# Antibody substitutions against a transposase helix-turn-helix protein

The target is a Burkholderiales protein containing a helix-turn-helix domain of the IS204/IS1001/IS1096/IS1165 transposase family. The sequence used may represent just one domain.

Target sequence: MRHRTASSGVCPSCQHQGLLQRHAIRPCWWRDVPQDGRPQVRRGHIVRWRCPACQQTHSCVPEWALPGKRLTRALDSWVREALRTGQSARAVARGCGVDEKTVRTWGNTS

The site spans strands and adjoining loops, where numerous arginines surround tryptophans and other nonpolar residues. The binder is an antibody Fv. Its residues are marked heavy or light and numbered sequentially along each chain.

Starting design: VH: EVQLVQSGAEVKKPGSSVKVSCKASGGTLSNNYISWVRQAPGQGLEWMGGIVPIYDTTNYAQKFQGRVTITADESTSTAYMELSSLRSEDTAVYYCARAKIIFPDEEEETPSWGQGTLVTVSS VL: NFMLTQPHSVSESPGKTVTISCTRSSGSIGDSDVYWYQQRPGSAPTTVIYRNDKRSSGVPDRFSGSIDSSSNSASLTISGLKTEDEADYYCQSFDSSSAEIVFGGGTKLTVL

Computed backbone of the complex, before any changes:
Amino acid sequence: MRHRTASSGVCPSCQHQGLLQRHAIRPCWWRDVPQDGRPQVRRGHIVRWRCPACQQTHSCVPEWALPGKRLTRALDSWVREALRTGQSARAVARGCGVDEKTVRTWGNTS
Amino acid sequence: EVQLVQSGAEVKKPGSSVKVSCKASGGTLSNNYISWVRQAPGQGLEWMGGIVPIYDTTNYAQKFQGRVTITADESTSTAYMELSSLRSEDTAVYYCARAKIIFPDEEEETPSWGQGTLVTVSS
Amino acid sequence: NFMLTQPHSVSESPGKTVTISCTRSSGSIGDSDVYWYQQRPGSAPTTVIYRNDKRSSGVPDRFSGSIDSSSNSASLTISGLKTEDEADYYCQSFDSSSAEIVFGGGTKLTVL
């Protein structure tokens, strides 16, 4: 199931057009750009919306978060730039507090 | 399961400070949000503030801003709450509570609580 | 910050059902998840409900949580009341604008 960055007026399941109803909200965390060589996280919320037509629920993430990922858009950009300028996946992984395999996965998407 | 063990009861004079500890046992404080909550005798629960120890990120209830300091020591898996300029109305049981930091694809675990620390402020 | 209002006390007989309300004063109850804590005399609180309606491990299924947008409230419902359910119950939510945790005033449940 994929998360969206914000609610929309169109239900992704049944294509109903109109306002979705706020159903629930929960806090969670995303990995963010390192500060002073230390890994960072950013707190945000996932908002669940309910379609009044089909009653299915859909989750949205903050605009600064990558849908379906554990990282912020800023961290994604930071990692791509670090790899492009010659930093090893191992060094990037250490800075982000993840394993090297995770960084290689990030570098391969897009 | 991570257990939270708090320091023992304290008796303090008005105007002094108290520092209560909260140690994680059976795990670490890494990847946790640690809250401090107090309860005066016969009263309800009152949130004071919290910390994410691995990132040293703190936030405080507006009521306690300037009087409370929350810190953590990752090497000993211990969080601390220090309350200054104590008054008699600060007499309460002080609890720490833990919630695991979760990412969007993870299921939330139930928060857990320490056993509480009685702080008595009297002259 | 918003306030969470609970009745001061509720009572009911063993075997019956009780509902404890938790009404949010401003903003929507659906803006953040609601947690419910049980506190027996002399003990630390324990979590019974998290994320509005999910039971903590070991909590009997006769405990349930719900949200009602029309009354702007959360509810803890305990069916098949037992004498061991006698405790103080607190709701808790999160104020996302101030990043503060907000507790309700608490409800004393008596089982007579």

Every structure and every judgment of binding here comes from computation, not from experiment. Each candidate is made from and compared with the parent, meaning the best design so far.

## Heavy phenylalanine 103 to aspartate

Heavy Phe103, in CDR-H3, rests against target Trp29, Trp30, Arg31 and Arg70. How does aspartate fare among these neighbours?

It underperforms the parent by a wide margin in silico and has no reliable pose. Although an acid could pair with the arginines, it probably cannot replace the broad packing surface of a ring.

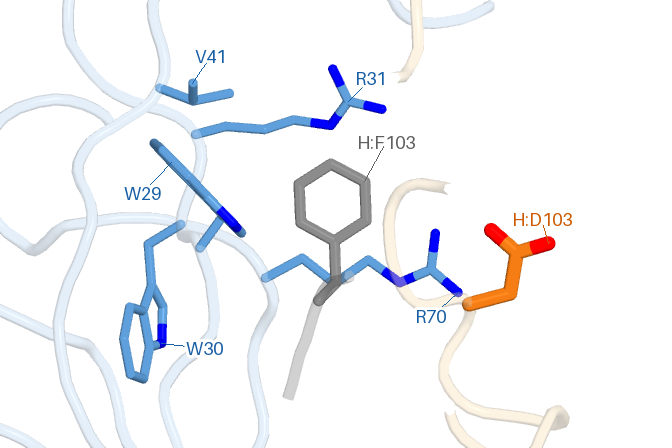
Heavy phenylalanine 103 to aspartate is overlaid on the parent's pose, with the old side chain gray, the new one orange, and target residues including Trp29, Arg31 and Arg70 blue. Dashes in these pictures mark polar contacts in a single prediction; the text counts only contacts that most of the models share.

## Heavy valine 52 to isoleucine, isoleucine 101 to aspartate and phenylalanine 103 to tryptophan

Heavy Val52 in CDR-H2 joins heavy Ile101 and Phe103 in CDR-H3 around target Trp29. What happens when two grow and one becomes charged?

The candidate falls far behind in silico and cannot be placed with confidence. A charge against the target's indole ring or crowding by the new tryptophan could be responsible, but the effects are not separated.

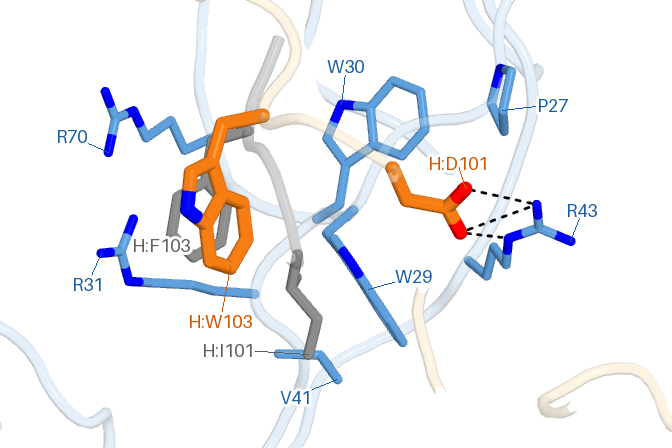
Heavy phenylalanine 103 to tryptophan and isoleucine 101 to aspartate appear with target Trp29, Trp30 and Arg31.

## Heavy isoleucine 101 to methionine, phenylalanine 103 to methionine and glutamate 106 to asparagine

Heavy Ile101 and Phe103 both touch target Trp29, while heavy Glu106, also in CDR-H3, forms a salt bridge with target Arg70. How do two flexible chains and a neutral amide compare?

Together they underperform badly in silico, leaving the binding geometry uncertain. Looser packing and the missing charge may both contribute.

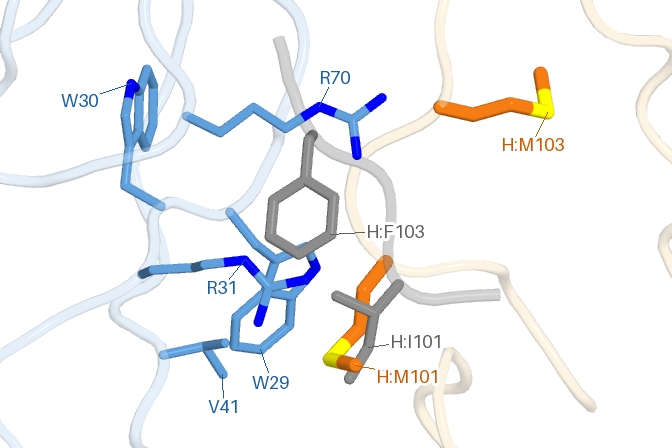
Heavy isoleucine 101 and phenylalanine 103, each changed to methionine, are overlaid on the parent's pose near target Trp29 and Arg70.

## Heavy isoleucine 102 to leucine

Heavy Ile102 in CDR-H3 lies against target Cys28 and shares a backbone-to-backbone hydrogen bond with target Trp29. What does swapping it for an isomer do?

The computed result is much worse, with no dependable pose. Isoleucine branches next to the backbone and favors an extended conformation, so it may hold that hydrogen bond in line better than leucine does.

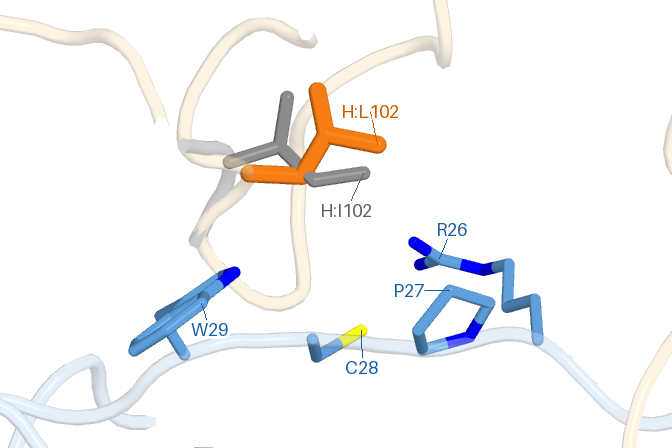
Heavy isoleucine 102 to leucine is shown with target Pro27, Cys28 and Trp29.

## Light aspartate 31 to valine, aspartate 33 to tryptophan and asparagine 52 to phenylalanine

In CDR-L1, light Asp31 pairs with target Arg22, and light Asp33 touches target Ile25 and Arg26. Light Asn52 in CDR-L2 has no consistent partner. What follows when all three turn hydrophobic?

This candidate underperforms in silico, and its contacts cannot be assigned reliably. Removing two acids plausibly makes the light chain a poorer match for a positively charged surface.

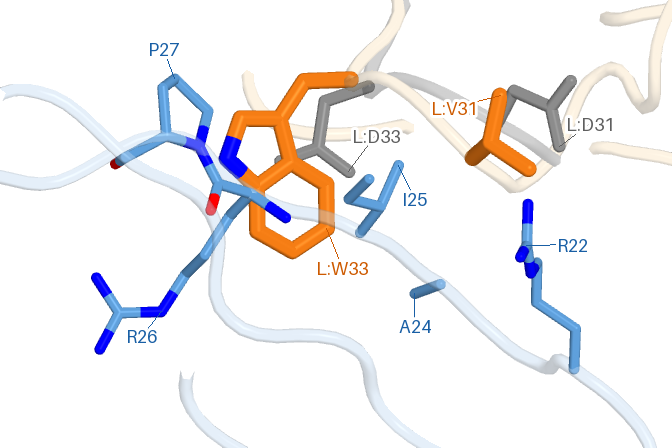
Light aspartate 33 to tryptophan and aspartate 31 to valine are placed on the parent's pose beside target Arg22, Ile25 and Arg26.

## Heavy isoleucine 101 to valine and isoleucine 102 to methionine, light aspartate 31 to serine

The two heavy isoleucines cover target Trp29 and Cys28, and light Asp31 bridges to target Arg22. How does the design respond to this trio?

It ranks far below the parent in silico, without a trustworthy pose. Methionine, like leucine, lacks the branch near the backbone at heavy position 102, though the smaller valine and lost charge could also matter.

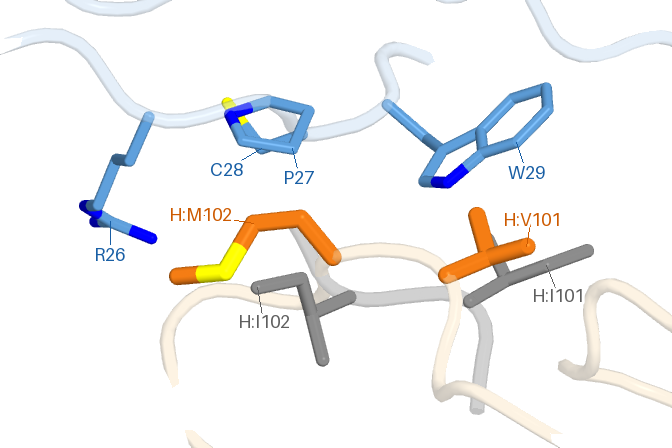
Heavy isoleucine 102 to methionine and isoleucine 101 to valine are superimposed on the parent's pose by target Cys28 and Trp29.

## Heavy tyrosine 55 to phenylalanine and aspartate 105 to tyrosine, light serine 96 to aspartate

Heavy Tyr55 in CDR-H2 sits on target Pro39, Gln40 and Val41. Heavy Asp105 in CDR-H3 forms a salt bridge with target Arg70, while light Ser96 in CDR-L3 makes no lasting contact. What comes of dropping a hydroxyl and relocating an acid?

A large loss follows in silico, and no clear binding mode emerges. Net charge is unchanged, so the acid's location may matter, although no substitution is isolated here.

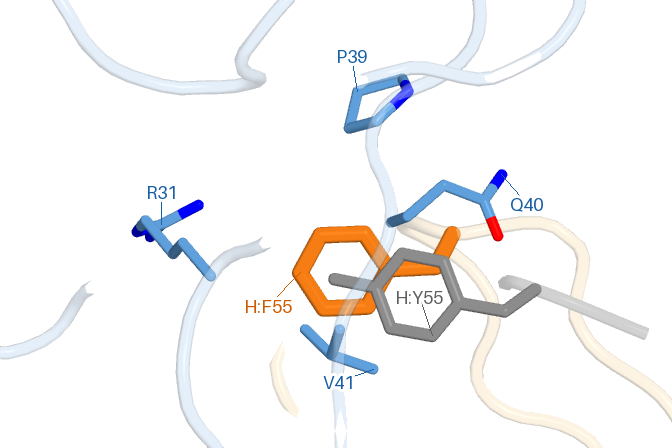
Heavy tyrosine 55 to phenylalanine appears with target Arg31, Pro39, Gln40 and Val41.

## Heavy tyrosine 55 to alanine and proline 104 to methionine, light glycine 30 to glutamate

Heavy Tyr55 covers target Pro39 through Val41. Heavy Pro104 in CDR-H3 nestles against target Cys28, Trp30 and Arg70, its backbone hydrogen bonding to target Arg26. Light Gly30 in CDR-L1 only grazes target Arg22 and Ile25. Where does this combination rank?

It greatly underperforms in silico, with its placement unresolved. Losing either the aromatic surface or the proline's rigidity could account for that.

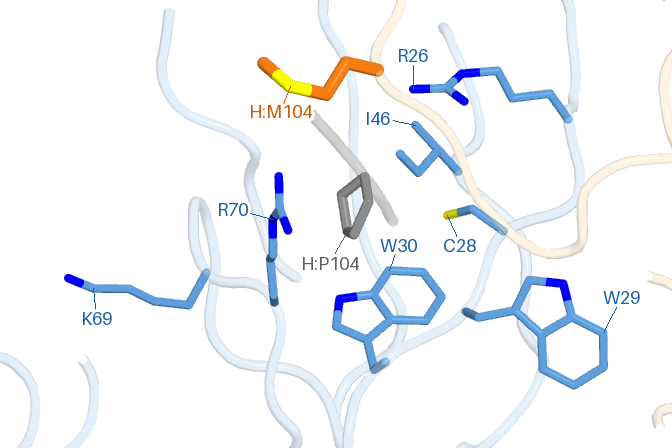
Heavy proline 104 to methionine is overlaid on the parent's pose among target Arg26, Cys28, Trp30 and Arg70.

## Heavy phenylalanine 103 to methionine, light aspartate 31 to tyrosine and aspartate 33 to leucine

Heavy Phe103 meets target Trp29, Trp30 and two arginines, while the light aspartates face target Arg22, Ile25 and Arg26. How do their replacements perform?

They do far worse in silico and yield no credible pose. The candidate gives up both a central ring and two acids, and either loss may be costly.

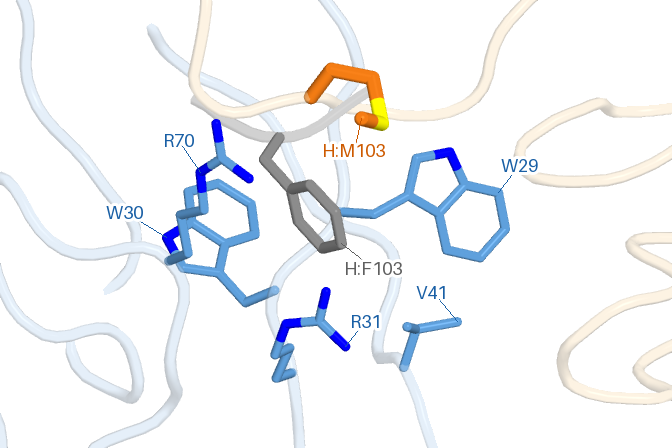
Heavy phenylalanine 103 to methionine is set on the parent's pose with target Trp29, Trp30, Arg31 and Arg70.

## Light aspartate 33 to glutamate

Light Asp33 touches target Ile25 and Arg26 without forming a salt bridge. What difference does one more methylene group make?

The candidate outperforms the parent by a large margin in silico and takes its place. Light Glu33 lies against target Pro27, forms a salt bridge with target Arg43 and hydrogen bonds to target His45. Light Ser32 gains a hydrogen bond to the same histidine. In this setting, the extra reach appears to bring the acid to better polar partners.

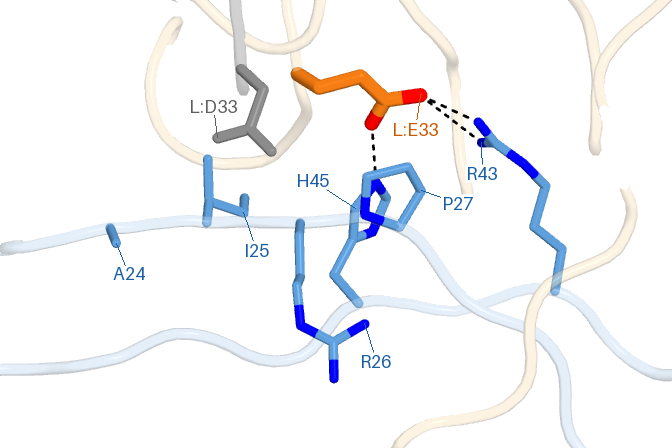
Light aspartate 33 to glutamate is shown with target Ile25, Arg26, Pro27, Arg43 and His45.

## Heavy isoleucine 101 to methionine

In the new parent, heavy Ile101 still leans on target Trp29. How does methionine do as a lone substitution?

It underperforms sharply in silico, and the pose becomes uncertain. Hydrophobicity alone seems insufficient here, perhaps because a compact, branched side chain supports the indole better than a flexible one.

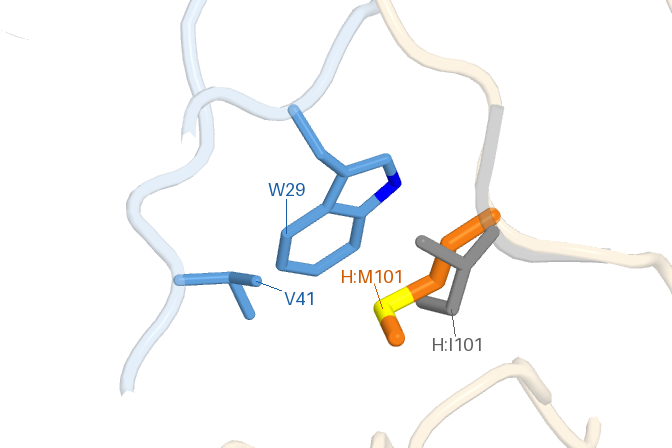
Heavy isoleucine 101 to methionine appears beside target Trp29 and Val41.

## Heavy aspartate 105 to tyrosine

Heavy Asp105 pairs with target Arg70. What happens when the arginine is offered an aromatic ring instead?

Computed performance drops steeply, with no reliable contacts to inspect. Tyrosine can stack with arginine, but that probably does not repay the lost salt bridge. Earlier tried in a group, this substitution is harmful on its own in this parent.

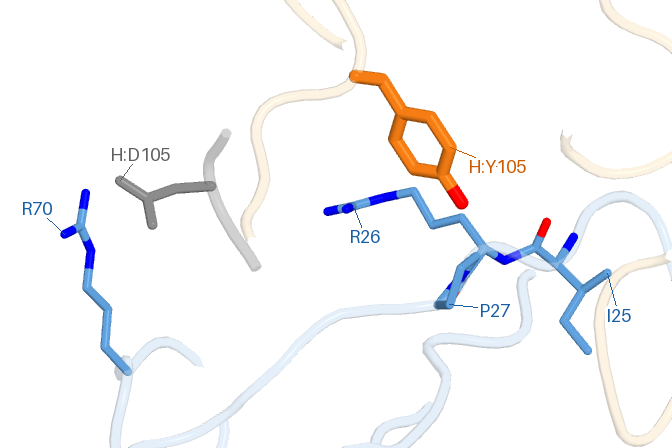
Heavy aspartate 105 to tyrosine is laid over the parent's pose near target Arg26 and Arg70.

## Heavy proline 104 to phenylalanine

Heavy Pro104 fits against target Cys28, Trp30 and Arg70 and makes a backbone hydrogen bond to target Arg26. How does a larger ring fare?

The parent far outperforms this candidate in silico, and the candidate has no well-defined pose. Phenylalanine may be too bulky, and it releases the backbone restraint that proline supplies.

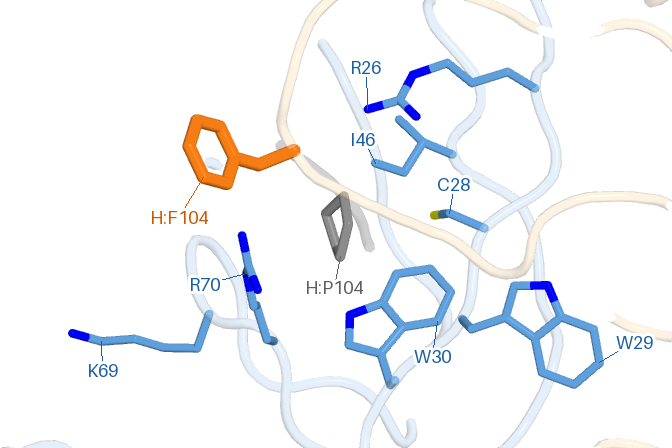
Heavy proline 104 to phenylalanine is superimposed on the parent's pose with target Arg26, Cys28, Trp30 and Arg70.

## Heavy phenylalanine 103 to proline, light aspartate 31 to isoleucine and serine 32 to asparagine

Heavy Phe103 now contacts target Trp29, Arg31 and Arg70. Light Asp31 pairs with target Arg22, and light Ser32 hydrogen bonds to target His45. What results from altering all three?

The design underperforms heavily in silico and cannot be positioned reliably. Proline removes the aromatic surface and may distort CDR-H3, while the light substitutions could disrupt two polar contacts.

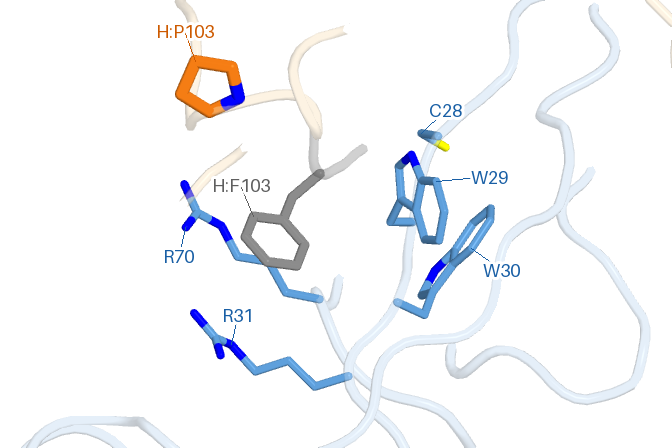
Heavy phenylalanine 103 to proline is placed on the parent's pose by target Trp29, Arg31 and Arg70.

## Heavy valine 52 to isoleucine, light glutamate 33 to aspartate and arginine 51 to glycine

Heavy Val52 touches target Trp29 and Val41, and light Glu33 engages target Pro27, Arg43 and His45. Light Arg51 in CDR-L2 lies against target Arg26 and Pro27. How does the shorter acid perform with these two companions?

This candidate outperforms the parent in silico, and all three substitutions carry forward. Heavy Ile52 contacts target Trp29. Light Asp33 retains the glutamate's partners, including the salt bridge, and adds packing and a backbone hydrogen bond to target His45. Light Gly51 just brushes target Ile25, whose backbone gains a hydrogen bond from light Lys54.

Removing a bulky positive residue near target Arg26 may let the light chain settle where even aspartate reaches target Arg43. That is an inference, since none of the three is tested alone in this parent.

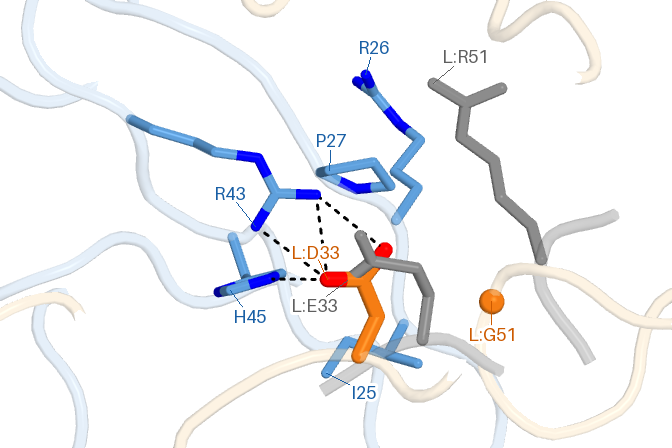
Light glutamate 33 to aspartate and arginine 51 to glycine appear with target Ile25, Arg26, Pro27, Arg43 and His45.

## Heavy asparagine 32 to serine

Heavy Asn32 in CDR-H1 has no persistent contact with the target. What does a smaller polar residue do here?

It roughly matches the parent in silico, so the parent stays. Serine also finds no regular partner, which likely explains the similar result.

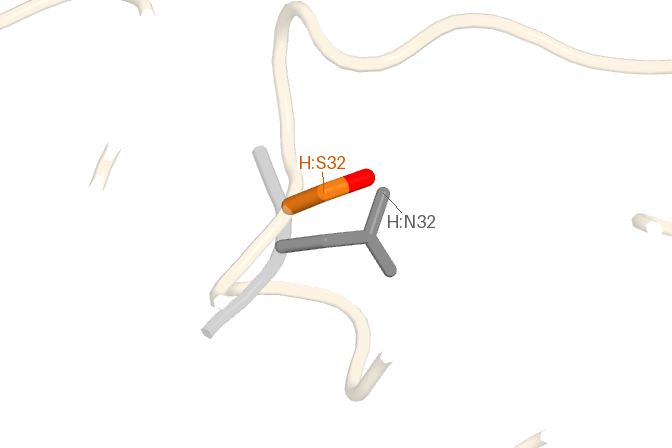
Heavy asparagine 32 to serine is shown with no target residue near enough to draw.

## Heavy isoleucine 101 to valine, proline 104 to leucine and glutamate 106 to aspartate

Heavy Ile101 touches target Trp29, and heavy Pro104 meets target Cys28, Trp30 and Arg70. Heavy Glu106 pairs with that arginine and, like the proline, makes a backbone hydrogen bond to target Arg26. What if their shapes change while their charges stay the same?

The candidate underperforms severely in silico, with no convincing pose. This fits the other proline replacements, though shortening the other two side chains may contribute.

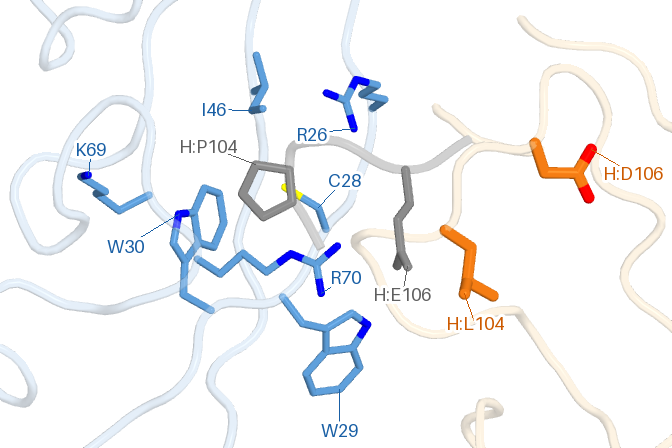
Heavy proline 104 to leucine and glutamate 106 to aspartate are overlaid on the parent's pose near target Arg26, Trp30 and Arg70.

## The best design and what this target wants

The best design carries heavy valine 52 to isoleucine and light arginine 51 to glycine, with light position 33 back at its original aspartate. It far outperforms the starting design in silico, and its predicted interface is moderately confident.

Final design: VH: EVQLVQSGAEVKKPGSSVKVSCKASGGTLSNNYISWVRQAPGQGLEWMGGIIPIYDTTNYAQKFQGRVTITADESTSTAYMELSSLRSEDTAVYYCARAKIIFPDEEEETPSWGQGTLVTVSS VL: NFMLTQPHSVSESPGKTVTISCTRSSGSIGDSDVYWYQQRPGSAPTTVIYGNDKRSSGVPDRFSGSIDSSSNSASLTISGLKTEDEADYYCQSFDSSSAEIVFGGGTKLTVL

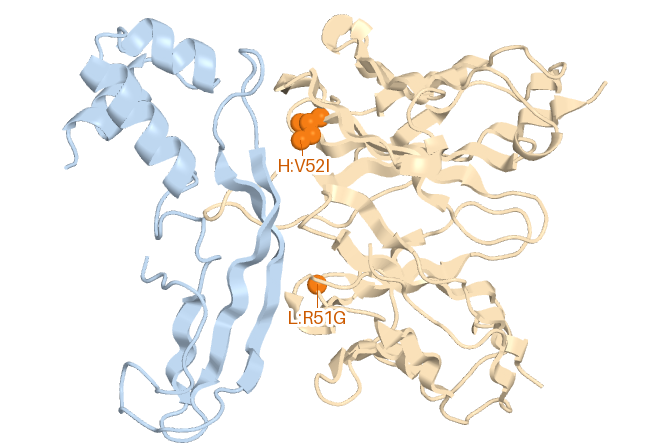
The whole final complex shows the target in pale blue, the binder in pale orange and the side chains that differ from the start as orange spheres.

The predictions favor a closely fitted CDR-H3. Branched heavy Ile101 and Ile102 lie along target Pro27 to Trp29, aromatic heavy Phe103 meets target Trp29, Arg31 and Arg70, and rigid heavy Pro104 sits by target Trp30. Acidic heavy Asp105 and Glu106 pair with target Arg70. The lone substitutions tried at heavy positions 101 through 105 all greatly weaken predicted binding, whereas heavy Glu106 is changed only in combinations.

In CDR-H2, the modelled interface adds nonpolar heavy Ile52 on target Trp29, aromatic heavy Tyr55 on target Pro39 and Val41, and acidic heavy Asp56 beside target Arg38. On the light chain, the predictions favor an acid at position 33 that reaches target Arg43 and His45, supported by a hydrogen bond from light Ser32. The suitable length of that acid appears to depend on its surroundings.

The computed results argue against reshaping the CDR-H3 core, even conservatively, against trading arginine-facing acids for hydrophobic residues and, more tentatively, against a bulky positive side chain beside target Arg26.